A binder for this site on YeeA (FIG045374), the methylase subunit of a bacterial type II restriction enzyme, faces mixed chemistry. The target's helices present aromatic and aliphatic side chains with charged groups close by, so covering the nonpolar surface also means approaching groups that need water or a polar partner.

Target sequence: MSGAADRQKLAATPHLFRETRNPDNFIAIPVVSSERRAYIPMDYLSSDVIAGNKLFILPDATKYDFGILESIVHMSWMRMVAGRLETRYSYSKTLVYNDFSWPNVNKMQRDRITETAQSILDARKLYPDSSLADLYDPLTMPIELRKAHEANDKAVLQAYGLKPSATEAEIVQHLFKMYEKLTAKDDK

Starting minibinder, 68 residues: NEELRREIEELRRKIERLKAEIARLQRRYDETDSEEEREKIEDAIFKNIYYDFMDTDALKKAEAELAQ

Every structure here is a model, and every verdict on binding is a prediction drawn from that model rather than a measurement.

The starting binder uses mainly its second helix. Its Phe46 sits among target Trp77, Val81, Leu95, Asp99, Phe176 and Tyr179, while its Ile49, Tyr50 and Phe53 cover the neighboring surface around target Met80 and Phe176. Binder Glu42 hydrogen-bonds to target Ser92 and Thr94, and binder Asp52 forms a salt bridge with target Arg84. Each mutant is built on and compared with the baseline, the best design up to that point.

At first pass, F46H seems to hurt predicted binding. The mutant cannot be placed reliably on the target, so its contacts are unknown. Histidine is more polar than phenylalanine and plausibly a poorer match for the largely nonpolar pocket around target Trp77, Val81 and Leu95.

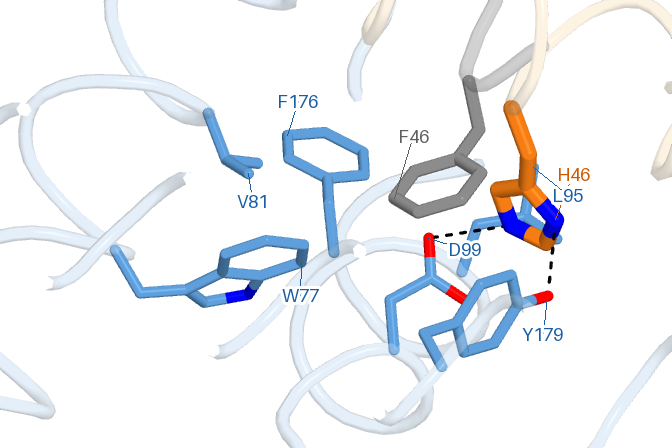
F46H, with the old side chain in gray, the new one in orange, and target Trp77, Val81, Leu95, Asp99, Phe176 and Tyr179 in blue. Here and below, any dashes link polar atoms that lie close in one sampled model; some don't hold up in repeat predictions, and the text doesn't count them.

F46M/F53Y makes predicted binding weaker. A flexible thioether replaces the ring in the pocket, and a hydroxyl is added to the ring that lay against target Met80, Val172, Gln173 and Phe176. Again no trustworthy arrangement emerges, and the loss cannot be assigned to either edit.

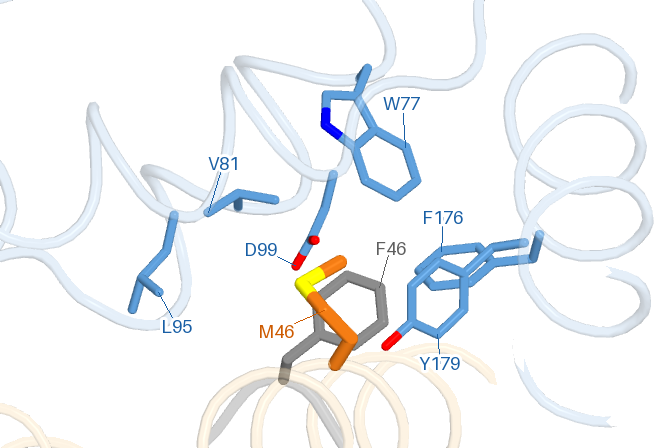
F46M with target Trp77, Val81, Leu95, Asp99, Phe176 and Tyr179.

If the binder acquires I49M/Y50F, the complex is expected to be more stable, and this mutant becomes the baseline. Binder Met49 keeps target Val81 and Arg84 and trades Met80 for Leu85. Binder Phe50 reaches target Val172 and Gln173 as well as Phe176, the tyrosine's only partner. The whole binder shifts, and its Glu42 loses its hydrogen bonds and ends up near the like-charged target Asp99. Better nonpolar coverage may outweigh those costs, though neither edit is tested alone.

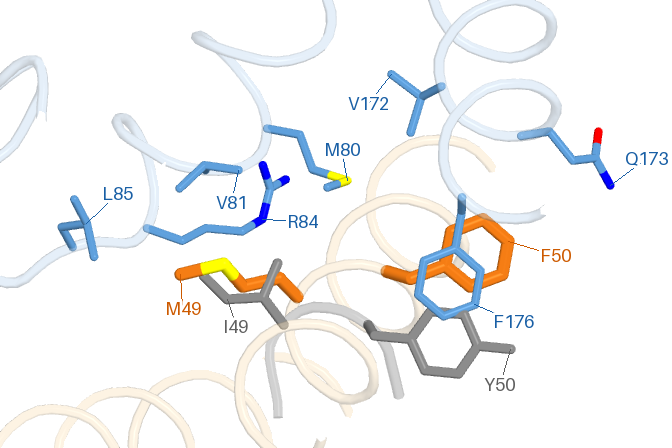
I49M/Y50F with target Met80, Val81, Arg84, Leu85, Val172, Gln173 and Phe176.

T56W is predicted to be affinity-reducing. Binder Thr56, farther along the second helix, only grazes target Arg84, whereas the tryptophan rests against it. Meanwhile binder Phe46 loses target Val81, which suggests that the bulky ring gains an edge contact at the expense of the central pocket.

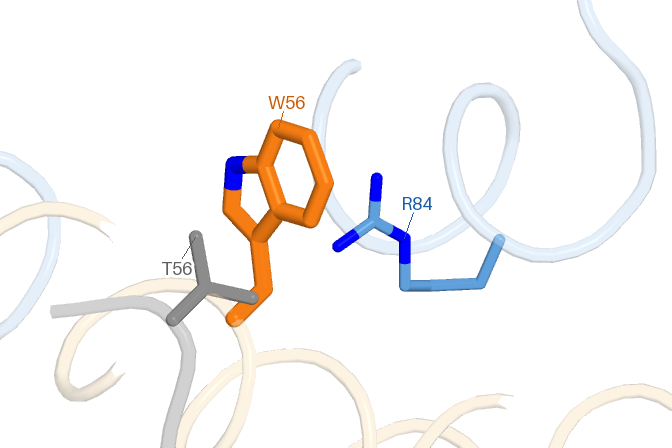
T56W beside target Arg84.

With F46Y/F50L, modeled binding deteriorates sharply versus the baseline. Binder Tyr46 stays in the pocket and adds hydrogen bonds to target Asp99 and the backbone of Leu95. Binder Leu50 keeps the phenylalanine's partners and adds target Met80. These contacts do not explain the loss. Stripping water from a hydroxyl and giving up the ring at position 50 are both possible costs.

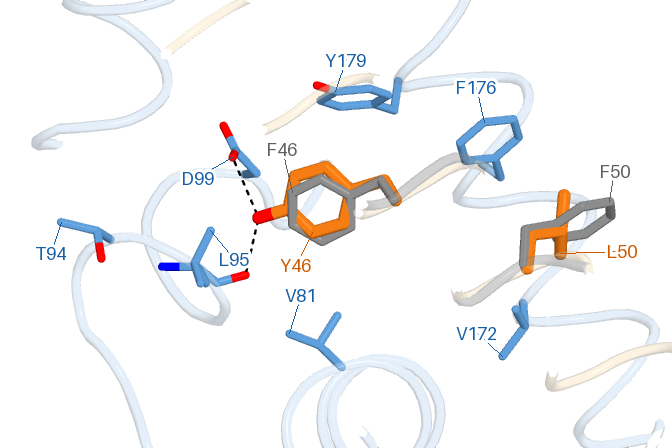
F46Y/F50L with target Val81, Thr94, Leu95, Asp99, Val172, Phe176 and Tyr179.

R27K/F50P seems to hurt predicted binding badly. Binder Arg27, on the first helix, only brushes target Glu86, and lysine preserves its charge. Proline removes the ring that covered target Val172, Gln173 and Phe176, and it lacks the backbone NH that a helix needs. It is the likelier culprit, but the edits come together and the mutant has no dependable modeled placement.

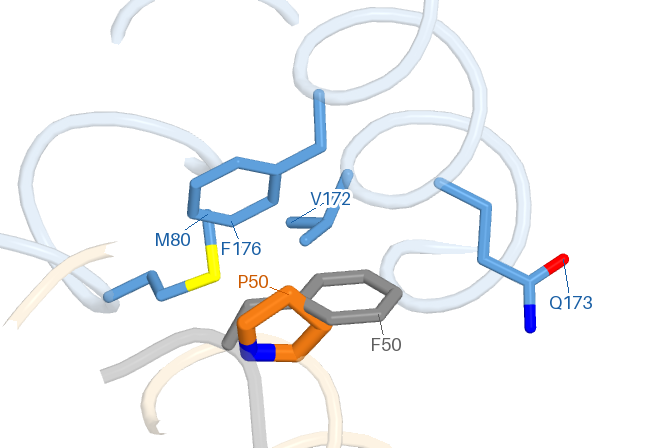
F50P with target Met80, Val172, Gln173 and Phe176.

D43R makes predicted binding stronger and is carried forward. The short aspartate on the binder's second helix hardly reaches target Tyr179 and Thr183, while arginine lies against Thr183. Its length probably helps, and a positive charge may also suit a target helix that carries Glu180 and Asp187.

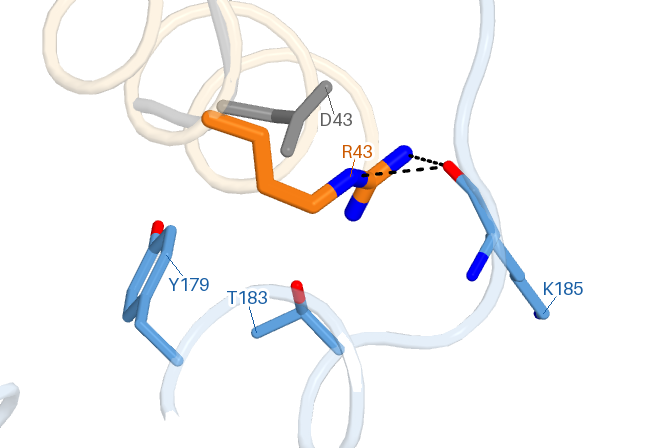
D43R with target Tyr179, Thr183 and Lys185.

Should the binder take on D52Y, the complex is expected to be much less stable. Binder Asp52 rests against target Arg84 and pairs with its charge, but the neutral tyrosine makes only glancing contact. Binder Phe53 also loses touch with that arginine. The broken salt bridge is the most likely cause.

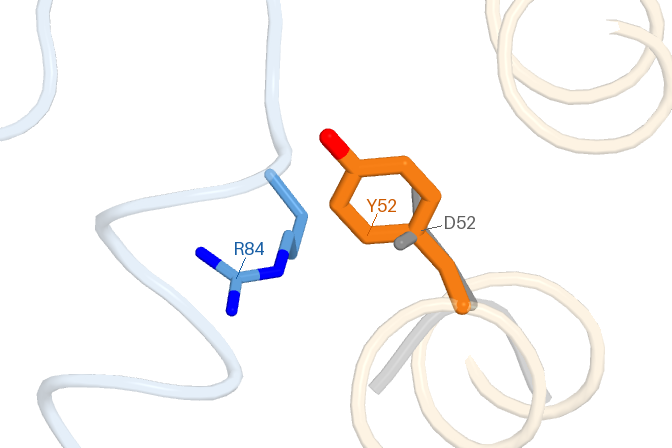
D52Y beside target Arg84.

The prediction for F50S is strongly affinity-reducing. Binder Phe50 spans target Val172, Gln173 and Phe176, and serine retains only Phe176. A small polar side chain presumably leaves much of this mostly nonpolar patch uncovered.

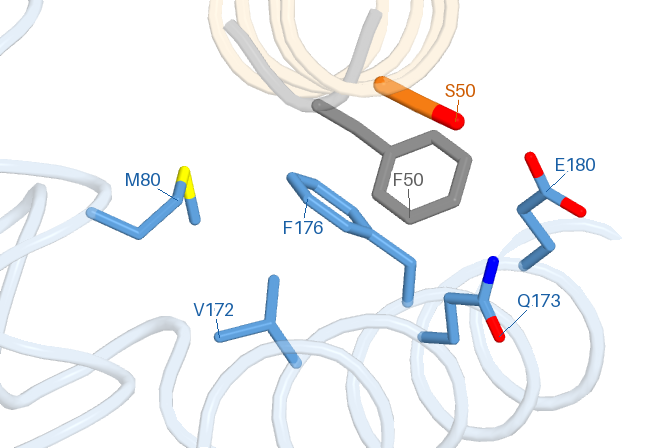
F50S with target Met80, Val172, Gln173, Phe176 and Glu180.

With F46L, modeled binding improves greatly over the baseline, and the edit is kept. Leucine holds on to target Trp77, Val81, Leu95, Asp99 and Tyr179, giving up Met80. Its neighbors adjust: binder Phe50 picks up target Met80, binder Met49 reaches target Leu95, and binder Met54 replaces Phe53 against target Ala169. A compact, branched hydrocarbon may fill the pocket while letting the rest of the helix settle better.

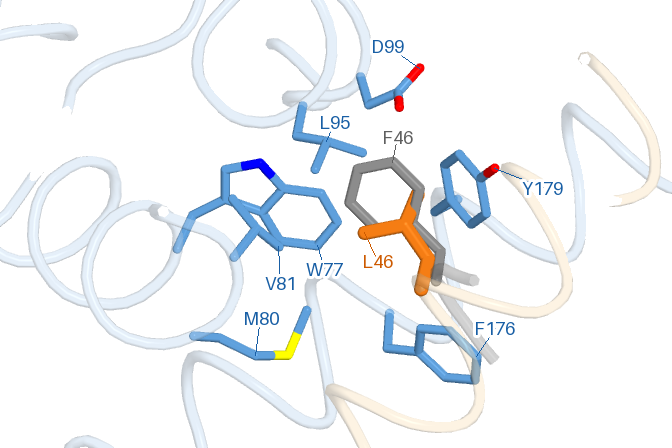
F46L with target Trp77, Met80, Val81, Leu95, Asp99, Phe176 and Tyr179.

E42Y appears to do predicted binding considerable harm. Tyrosine removes the negative charge near target Asp99 and touches target Thr94 as well as Leu95. However, binder Leu46 and Met49 both lose target Leu95, so the large ring may be crowding them away from it.

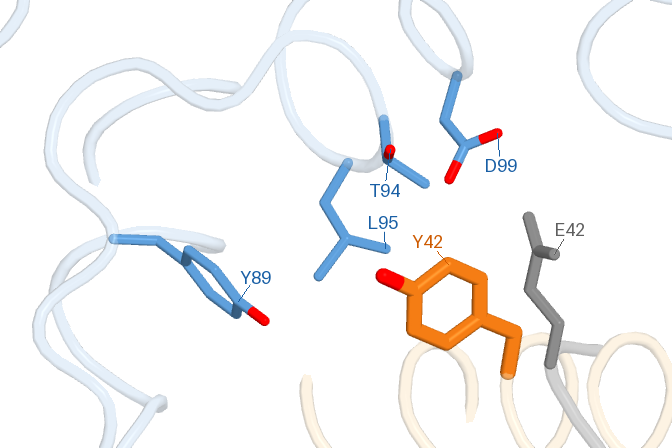
E42Y with target Tyr89, Thr94, Leu95 and Asp99.

R43W makes computed binding weaker. In the current baseline, binder Arg43 lies along target Tyr179 and Thr183 and forms a salt bridge with Asp187. Tryptophan contacts target Tyr179 and Lys185 and hydrogen-bonds to Thr183, but cannot replace the ion pair. That probably contributes, as may binder Met49 parting from target Leu95 and binder Met54 from target Ala169.

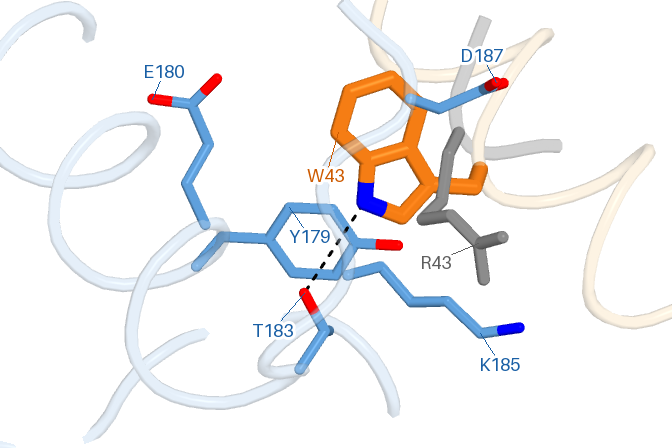
R43W with target Tyr179, Glu180, Thr183, Lys185 and Asp187.

Given K47L, the complex is expected to be about as stable as before, so the baseline keeps its lysine. Either side chain leans on target Phe176, and binder Phe53 takes over from Met54 at target Ala169. The hydrocarbon stretch of lysine apparently serves about as well as leucine.

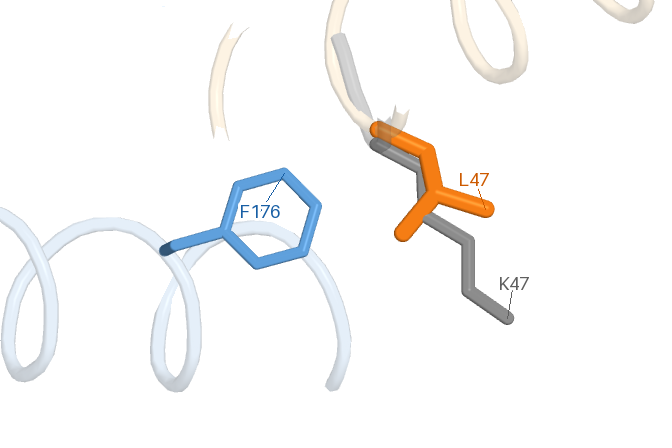
K47L beside target Phe176.

E42L is computed to be affinity-reducing. Leucine keeps the contact with target Leu95 and removes the apparent repulsion from target Asp99, so the contacts do not account for the result. Since tyrosine also fares worse, this position may prefer a charged, well-hydrated side chain.

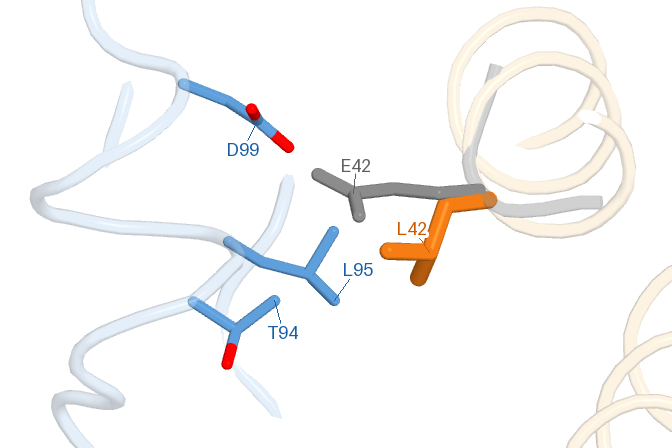
E42L with target Thr94, Leu95 and Asp99.

With F50M, modeled binding falls far below the baseline. Binder Phe50 covers target Met80, Val172, Gln173 and Phe176, whereas methionine reaches only Phe176. Binder Met54 picks up target Gln173 without making good the loss. Hydrophobicity alone seems insufficient here, and the breadth and rigidity of the ring probably matter.

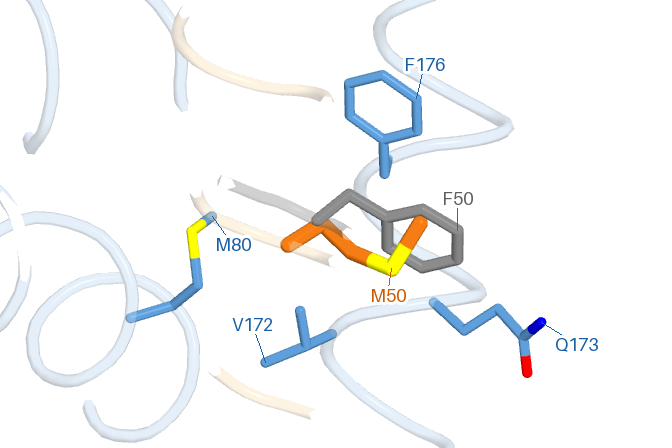
F50M with target Met80, Val172, Gln173 and Phe176.

F50W/F53Y seems to hurt predicted binding. Binder Trp50 keeps target Met80 and Phe176 but loses Val172 and Gln173. Binder Tyr53 adds target Arg84 and Ala169 and a hydrogen bond to Glu168, while binder Met49 and Met54 lose target Leu95 and Ala169, respectively. The larger rings may disturb the seating of the helix, though their separate effects are unknown.

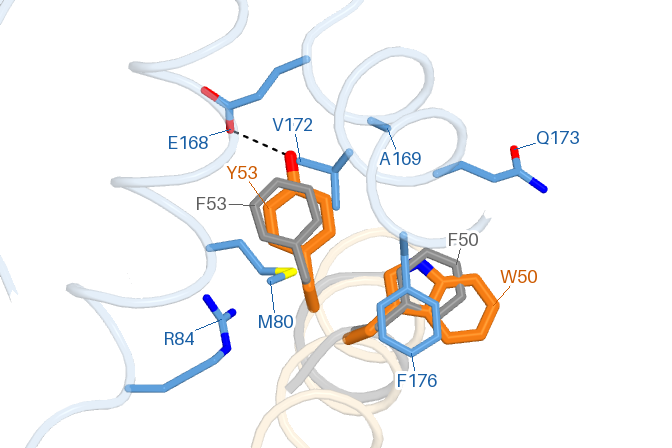
F50W/F53Y with target Met80, Arg84, Glu168, Ala169, Val172, Gln173 and Phe176.

The best design overall carries D43R/F46L/I49M/Y50F. Its interface is modeled with confidence, and it is predicted to bind far better than the starting binder.

Final sequence: NEELRREIEELRRKIERLKAEIARLQRRYDETDSEEEREKIERAILKNMFYDFMDTDALKKAEAELAQ

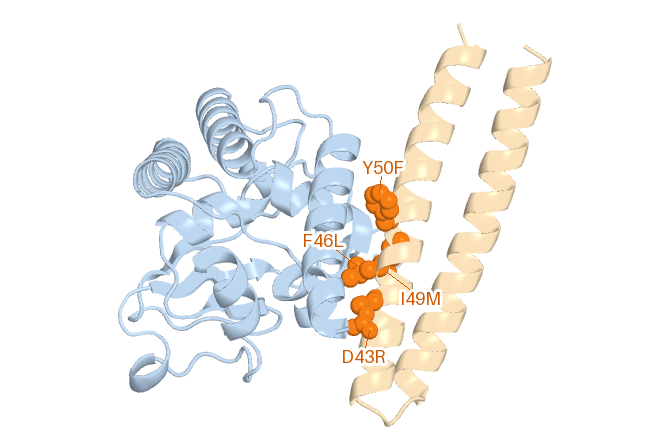
The final complex, with the target in pale blue, the binder in pale orange and the side chains that differ from the start as orange spheres.

For this target, the predictions favor a helix with a closely fitted nonpolar face, centered on binder positions 46 and 50. Leucine at 46 is the best residue tried for the pocket formed by target Trp77, Val81, Leu95 and Tyr179. Phenylalanine at 50 spans target Met80, Val172, Gln173 and Phe176, where serine and methionine fall far short. Binder Met49, Phe53 and Met54 complete the face, although their individual contributions are not isolated, and position 47 accepts lysine or leucine.

Around that face, the predictions favor charged binder residues: arginine at 43 within reach of target Asp187, glutamate at 42 despite the nearby target Asp99, and aspartate at 52, whose salt bridge to target Arg84 appears in earlier models though not among the final contacts. They disfavor replacing these charges with aromatic rings, adding tryptophan at 56 and placing histidine at 46. Tyrosine at 46 or 53 and proline, leucine or tryptophan at 50 are also suspect, but only on the evidence of paired edits.